# Shaping a minibinder against an Acinetobacter NlpE domain

A histidine sits between two cysteines in a loop of the target, the NlpE C-terminal OB domain-containing protein from Acinetobacter. An 88-residue minibinder is modelled against this loop and the neighbouring strands and loops. All structures and outcomes here are computed rather than measured, so the effects on binding may be mistaken.

Target sequence: MMDTPDTANALDWVGTYQGVLPCHDCSGIDTELELTLDHHFVLKQKILGKSNNNYVNEVKGSFQFLNGSDQMIQLDSSGDSRIYYIGAQFIEMRGDKGQVLDQPESNFKLTKSLE

Starting binder: NRLAELLKISAEALGLMERIGENVRNVSGDENSPEVRSFLRYRRLFAEGRMTEEEAKEFLKNFAPYMDYWQQGRMERLFEAYFEALRQ

Computed backbone of the complex, before any changes:
């Protein structure tokens, strides 16, 4: 029969997600977000467009599911309280009210890596 | 109350500014660059409670290249909440 929603969702969403997210004034943000079963995250980001910039910013913290949702998470303050939607094999960056960001020609999704 | 609200907003804003500052330092590659010095001036103004709304707008404009999309929007909203709380 049905497992608890959290157990089933943990098997689907645990892992590492990668992509290049948009920025207002740069070539893009090479982004990796890892979600672990204990509700912790590791977020790594590199600002693209600088030929000599090898720095990858890394932050760690915890996240929580929002208001009874099993598909919306929010990072703690170490992750700038970022909000993501969890889809099938991807996560999507959302606005501060959970809304889809409506930017033509922009992609706010990170896809799950094969790891 | 208002003091508790201001302290919470200020702590969140300073934390975000610190993460933006890491980007400024690392992209510049020089801790003595004009960009790092400018960043530190804005951070000091905010930390000391002396930043004006115009200076906050300047910060957002000048450091947009060092923010991802979330950071810029979040910084804007934190500044808005901060100055609104001050006006009350």
């Amino acid at each position: 029969m049905m497992d608890t929603p959290d157990t089933a969702n943990a098997l689907d969403w645990v892992g590492t997600y990668q992509g290049v997210l948009p920025c207002h004034d740069c070539s893009g943000i090479d982004t990796e977000l890892e979600l672990t079963l204990d509700h912790h995250f590791v977020l790594k980001q590199k600002i693209l467009g600088k030929s000599n910039n090898n720095y990858v910013n890394e932050v760690k913290g915890s996240f929580q599911f929002l208001n009874g949702s099993d598909q919306m998470i929010q990072l703690d303050s170490s992750g700038d309280s970022r909000i993501y939607y969890i889809g099938a094999q991807f996560i999507e960056m959302r606005g501060d009210k959970g809304q889809v960001l409506d930017q033509p020609e922009s992609n706010f999704k990170l896809t799950k890596s094969l790891e | 109350n208002r003091l508790a609200e201001l302290l919470k907003i200020s702590a969140e804003a300073l934390g975000l500014m610190e993460r933006i500052g890491e980007n400024v330092r690392n992209v510049s590659g020089d801790e003595n660059s004009p960009e790092v010095r400018s960043f530190l001036r804005y951070r000091r103004l905010f930390a000391e409670g002396r930043m004006t709304e115009e200076e906050a707008k300047e910060f957002l404009k000048n450091f947009a290249p060092y923010m991802d999309y979330w950071q810029q929007g979040r910084m804007e909203r934190l500044f808005e909440a901060y100055f609104e709380a001050l006006r009350q």

The binder meets the target through helix 1, helix 4 and the loop leading into helix 4. Each mutant is compared with the baseline, the best design so far. Mutated residues always belong to the binder, and the partners they contact belong to the target.

## 1. Tyr66→Trp

What does a larger ring do at this loop position?

Prediction: The modelled interface holds steady, and the baseline stays. Tyr66 only grazes the target's strand residue Ile47, whereas tryptophan packs against it. The binder's Arg74 also gains a salt bridge to Asp96. Either aromatic seems to suit this hydrophobic neighbour, and the added contacts bring no clear advantage.

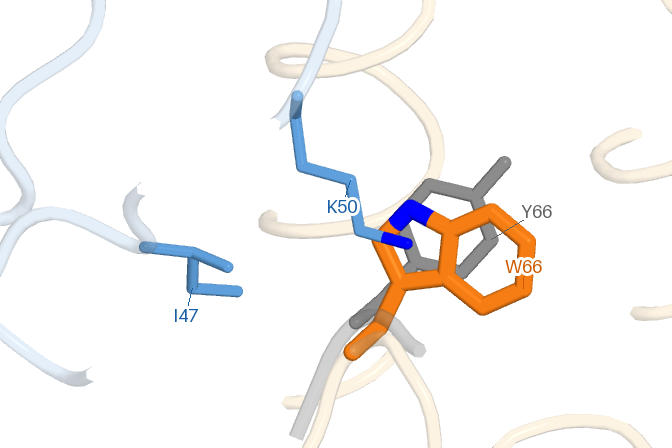
Tyr66→Trp near Ile47 and Lys50, with the old side chain gray, the new one orange and target residues blue. Each close-up shows one of several predicted models, with close polar atoms joined by dashes; the text goes by what most predictions agree on, which may be fewer bonds.

## 2. Tyr66→Thr

How does a small, branched side chain fare in the same place?

Prediction: The modelled interface deteriorates sharply, so tyrosine remains. The mutant has no reliable binding pose from which to read contacts. Since tryptophan is tolerated, a large ring may support the loop or its placement more than the light touch on Ile47 suggests.

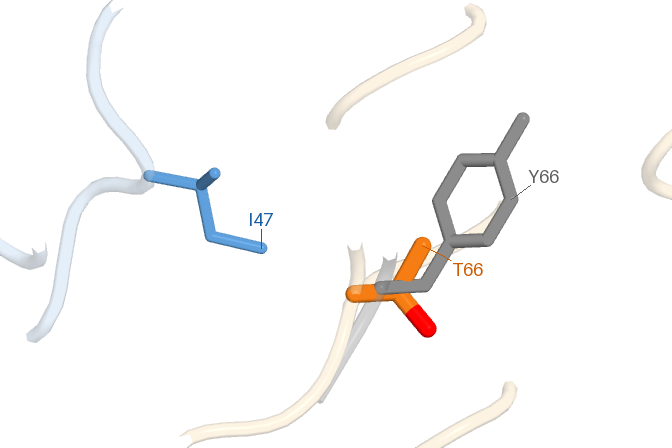
Tyr66→Thr beside the target's Ile47.

## 3. Glu12→Thr

What follows from removing this negative charge in helix 1?

Prediction: The modelled interface is essentially unchanged, and the mutation is set aside. Neither side chain keeps a consistent contact with the target, which probably explains the indifference. Elsewhere, the binder's Trp70 picks up packing against Arg94.

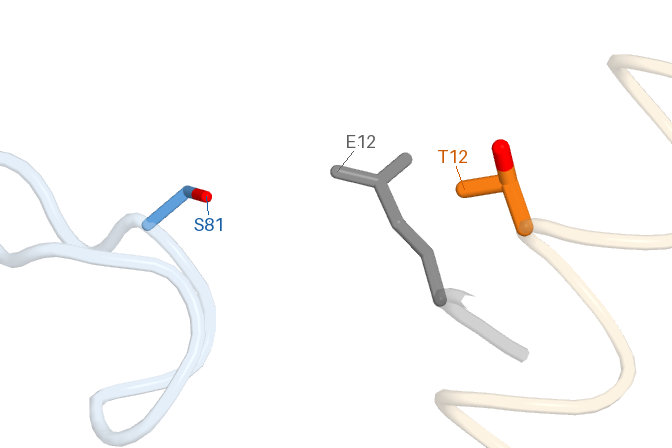
Glu12→Thr, shown with the target's Ser81.

## 4. Pro65→Gly

What happens when a rigid loop residue becomes a flexible one?

Prediction: The modelled interface improves greatly, and this mutant becomes the baseline. Proline rests against Asp25, while glycine lightly brushes Cys23, Asp25, Cys26, Ile47 and Lys50. The binder's Tyr69 gains packing on Pro22 and Cys23, giving up Met93 and its hydrogen bond to Gln103. Binder Gln71 gains a hydrogen bond to Asp80, and binder Asp68 leaves Ile29.

Glycine has no side chain and allows backbone angles that proline forbids. It probably lets the binder settle more comfortably against the target's cysteine loop.

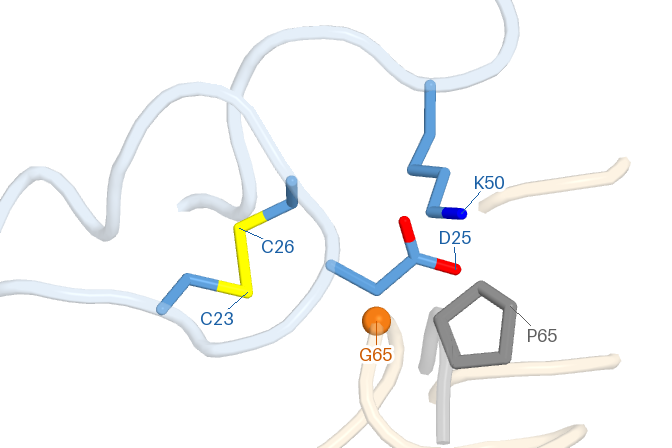
Pro65→Gly among the target's Cys23, Asp25, Cys26 and Lys50.

## 5. Tyr69→Arg

How does a long, positive side chain compare with a ring in helix 4?

Prediction: A large deterioration of the modelled interface rules out arginine. Tyrosine packs against Pro22, Cys23, His24, Gln103 and Phe108. Arginine retains Pro22, His24 and Phe108 and adds a hydrogen bond to His24, but loses Cys23 and Gln103. This ring-rich patch appears to prefer a broad aromatic face to a flexible, charged chain.

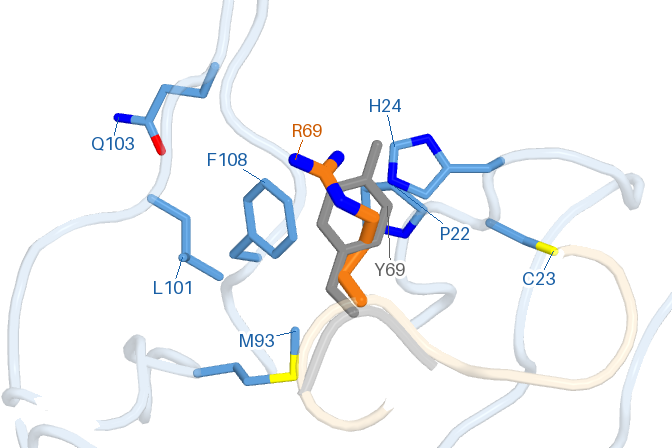
Tyr69→Arg with the target's Pro22, Cys23, His24, Gln103 and Phe108.

## 6. Ala64→Val

What does extra hydrophobic bulk do next to the binder's Gly65?

Prediction: The modelled interface deteriorates severely, and alanine is kept. Alanine skims Cys23, His24 and Asp25, while valine packs against His24. The binder's Tyr69 loses Pro22 and its Asp68 returns to Ile29, reversing part of the shift seen with Pro65→Gly. The branched side chain may act as a wedge between the two loops.

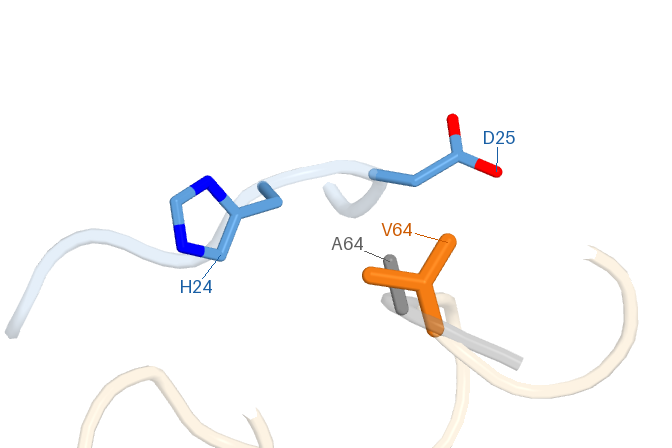
Ala64→Val facing the target's His24 and Asp25.

## 7. Gly65→Asp

What is the effect of a negative charge at this point in the loop?

Prediction: Here the modelled interface deteriorates steeply, leaving glycine in place. Where glycine makes only glancing contacts, aspartate packs against Asp25 and Lys50 and forms a salt bridge with the lysine. It also brings its charge close to the negative Asp25. The binder's Gln71 loses its hydrogen bond to Asp80, and its Asp68 moves back onto Ile29. Crowding, perhaps compounded by repulsion, seems to outweigh the salt bridge.

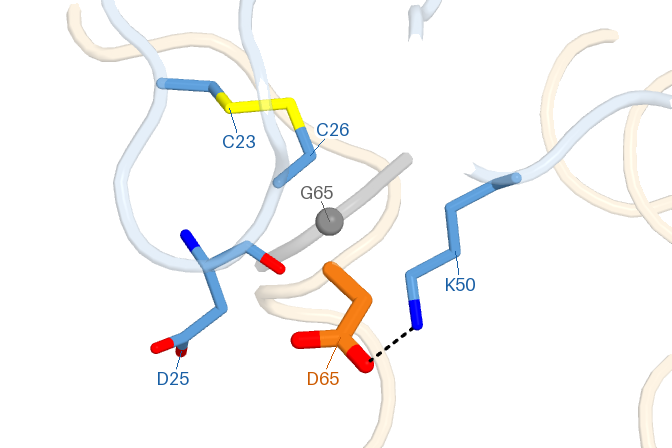
Gly65→Asp near the target's Cys23, Asp25, Cys26 and Lys50.

## 8. Tyr66→Glu

How does an acid fare within reach of the target's Lys50?

Prediction: The modelled interface deteriorates, and the baseline stands. In this baseline, tyrosine packs against Lys50. Glutamate trades that packing for a salt bridge, and the binder's Asp68 again contacts Ile29. Together with the tryptophan and threonine mutants, this suggests that aromatic surface is worth more here than a charge pair.

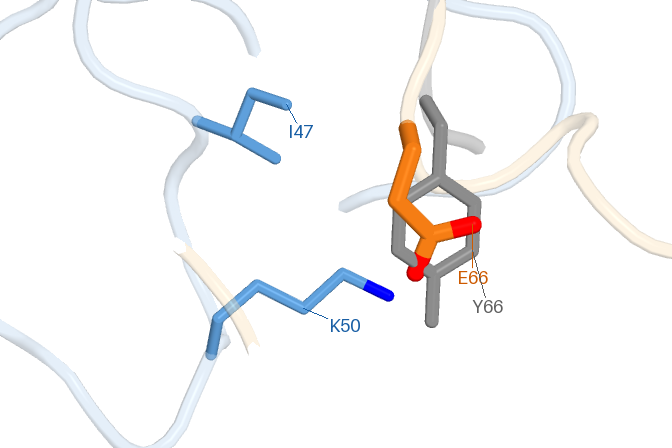
Tyr66→Glu beside the target's Ile47 and Lys50.

## 9. Gly65→Lys

What about a positive charge facing the target's Asp25?

Prediction: Lysine makes the modelled interface deteriorate, though less than aspartate does, and it is not retained. It replaces glycine's light contacts with packing on Asp25, without a salt bridge. Once more, the binder's Gln71 loses its bond to Asp80 and its Asp68 touches Ile29. Binder Arg77 also comes up against the like-charged Lys97. Proline, aspartate and lysine all trail glycine, which points to space or backbone freedom as the main requirement.

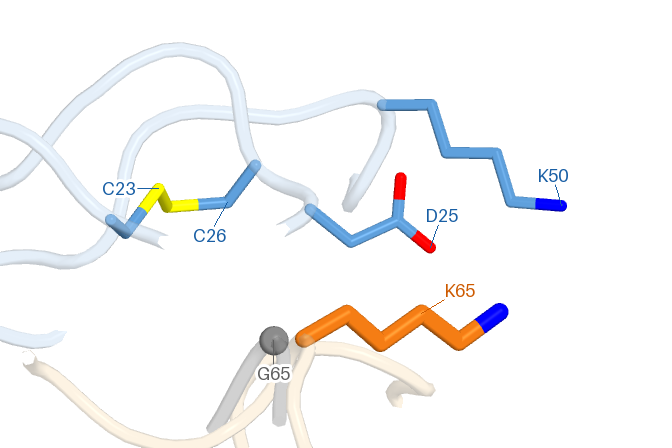
Gly65→Lys with the target's Cys23, Asp25, Cys26 and Lys50.

## 10. Trp70→Gln

What comes of exchanging a bulky ring in helix 4 for a slender amide?

Prediction: The modelled interface improves, giving a new baseline. Tryptophan spreads across Asp80 through Ile83 and Arg94 through Asp96, and hydrogen-bonds to the Asp80 backbone. Glutamine packs more narrowly, on Arg82, Met93, Gly95 and Asp96. Meanwhile, the binder's Leu16 and Gln71 gain packing on Asp80, and Gln71 gains a hydrogen bond to Arg82. The smaller side chain may suit these largely polar loops while letting its neighbours approach.

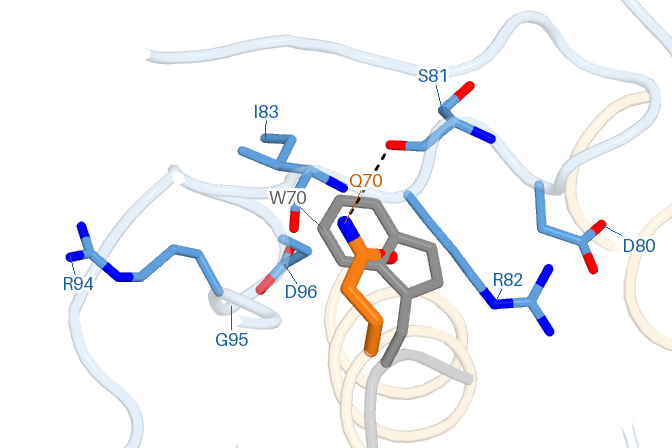
Trp70→Gln with the target's Asp80 through Ile83 and Arg94 through Asp96.

## 11. Leu16→Ile

What does moving a side-chain branch do in helix 1?

Prediction: This mutation improves the modelled interface and joins the baseline. Both isomers pack against Asp80, but with isoleucine the binder's Arg19, a helical turn away, also packs on Ser78. A subtle reseating of the helix is plausible, although the contacts explain little of the gain.

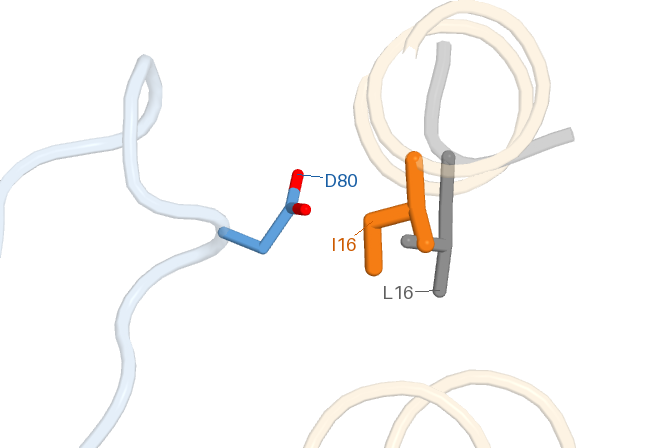
Leu16→Ile against the target's Asp80.

## 12. Glu22→Thr

How does a shorter, neutral residue behave further along helix 1?

Prediction: Little changes in the modelled interface, so glutamate stays. Its hydrogen bond to Asn57 in the starting design is only a faint touch in this baseline. Threonine similarly grazes Tyr55 and Asn57, suggesting that neither residue contributes much.

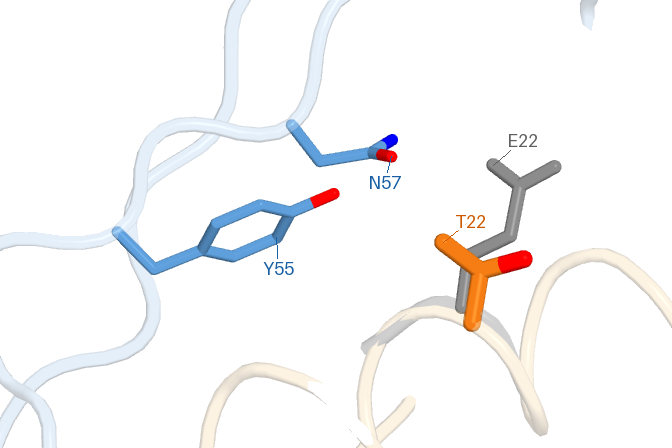
Glu22→Thr near the target's Tyr55 and Asn57.

## 13. Asn26→Met

What happens when this helix 1 amide becomes hydrophobic?

Prediction: The modelled interface stays level, as does the choice of baseline. Methionine loses asparagine's hydrogen bond to Tyr55 but preserves both the packing on that ring and a backbone hydrogen bond to Asn52. The bond to Tyr55 appears dispensable while these persist.

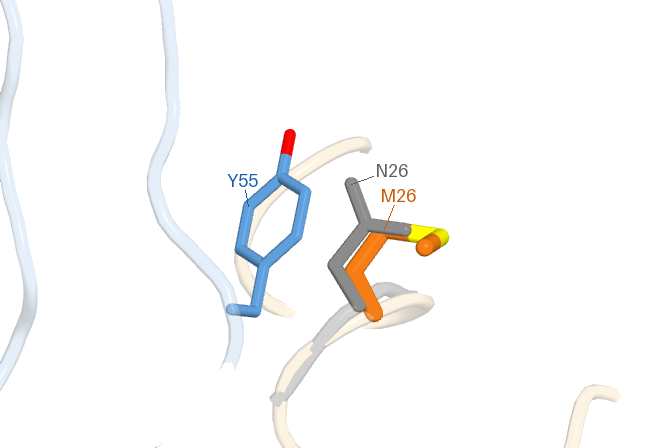
Asn26→Met alongside the target's Tyr55.

## 14. Gln72→Leu

How does a nonpolar helix 4 residue fare against the target's His24?

Prediction: The modelled interface neither improves nor deteriorates appreciably, and glutamine remains. Both side chains pack on His24, but leucine cannot hydrogen-bond to it. The binder's Ala64 gains packing on His24 and its Gln70 bonds to the Asp96 backbone, while its Asn26 loses the backbone bond to Asn52. These exchanges may roughly cancel.

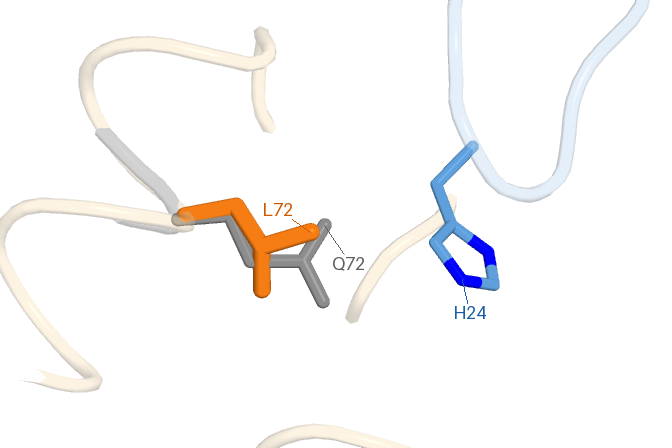
Gln72→Leu against the target's His24.

## 15. Gln71→Lys

What does a positive charge do between the target's Asp80 and Arg82?

Prediction: With lysine the modelled interface deteriorates, so the mutation is dropped. Glutamine, in helix 4, packs on and hydrogen-bonds to both residues. Lysine forms a salt bridge with Asp80 but sits near the positive Arg82. The binder's Asn26 also exchanges its bonds to Asn52 and Tyr55 for a backbone bond to Asn53, and its Gln70 loses the Arg94 backbone. An amide both donates and accepts hydrogen bonds, which probably suits oppositely charged partners better.

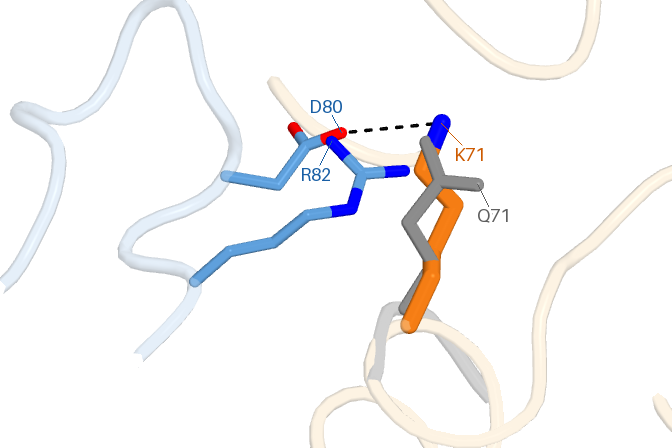
Gln71→Lys with the target's Asp80 and Arg82.

## 16. Arg74→Pro

What is the effect of proline within helix 4?

Prediction: The modelled interface deteriorates drastically, and arginine is retained. Arginine hydrogen-bonds to the backbones of Asp80, Ser81 and Asp96 and packs on Ser81 and Asp96, whereas proline scarcely reaches Asp96. The binder's Ile16, Arg19 and Tyr66 also lose packing on Asp80, Ser78 and Ile47, respectively. Lost bonds and a distorted helix could both contribute, and this mutant cannot separate them.

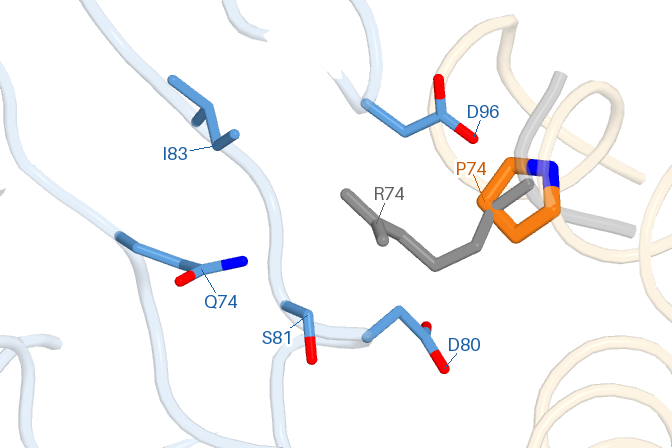
Arg74→Pro in the binder, with the target's Asp80, Ser81, Ile83 and Asp96.

## 17. Glu12→Ser

How does a small hydroxyl side chain fare at this helix 1 position?

Prediction: The modelled interface is about the same, and the baseline is kept. Glutamate now brushes Ser81, while serine has no lasting contact. The binder's Asn23 gains a hydrogen bond to Asn57 without evident benefit. As with threonine, the position seems peripheral.

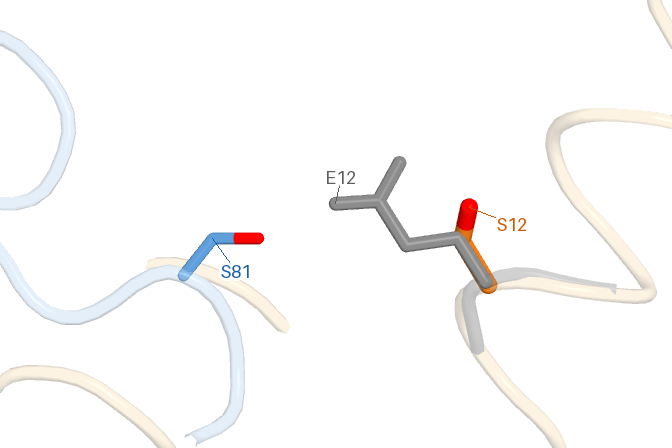
Glu12→Ser, shown with the target's Ser81.

## What this target wants

The best design combines Pro65→Gly, Trp70→Gln and Leu16→Ile. Its modelled interface is confidently predicted and improves greatly on the starting one.

Final binder: NRLAELLKISAEALGIMERIGENVRNVSGDENSPEVRSFLRYRRLFAEGRMTEEEAKEFLKNFAGYMDYQQQGRMERLFEAYFEALRQ

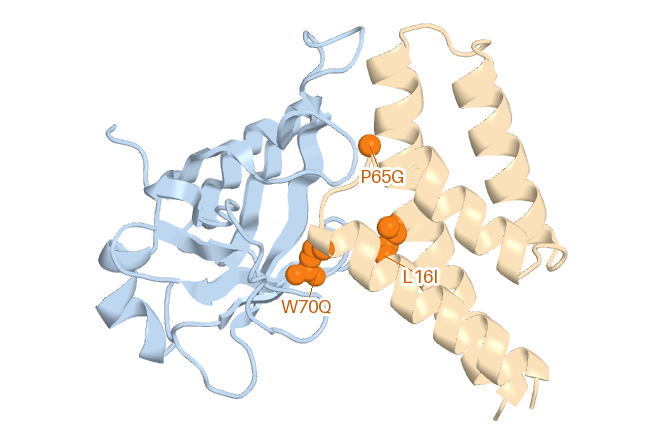
The final complex, with the target pale blue, the binder pale orange and side chains that differ from the start as orange spheres.

The predictions favor a compact binder loop against the target's Cys23 to Cys26 segment, with alanine at position 64 and glycine at 65. They favor aromatics at binder position 66, against Ile47 and Lys50, and at 69, against Pro22, His24 and Phe108.

Along the target's polar loops, the preferred binder residues are glutamine at 70, glutamine at 71 to bridge Asp80 and Arg82, arginine at 74 to reach backbone groups, and isoleucine at 16. The binder's Arg19, Asp68 and Arg77 form salt bridges with Asp80, Arg82 and Asp96, respectively, but are never mutated, so their importance is untested. Binder positions 12, 22, 26 and 72 tolerate the substitutions tried.

The predictions argue against added bulk at 64 or 65, a small or charged replacement for the loop's Tyr66, arginine at 69, lysine at 71 and proline at 74. A new salt bridge at 65, 66 or 71 accompanies a poorer modelled interface each time, so a charge pair is worth judging by what it displaces and which other charges lie nearby.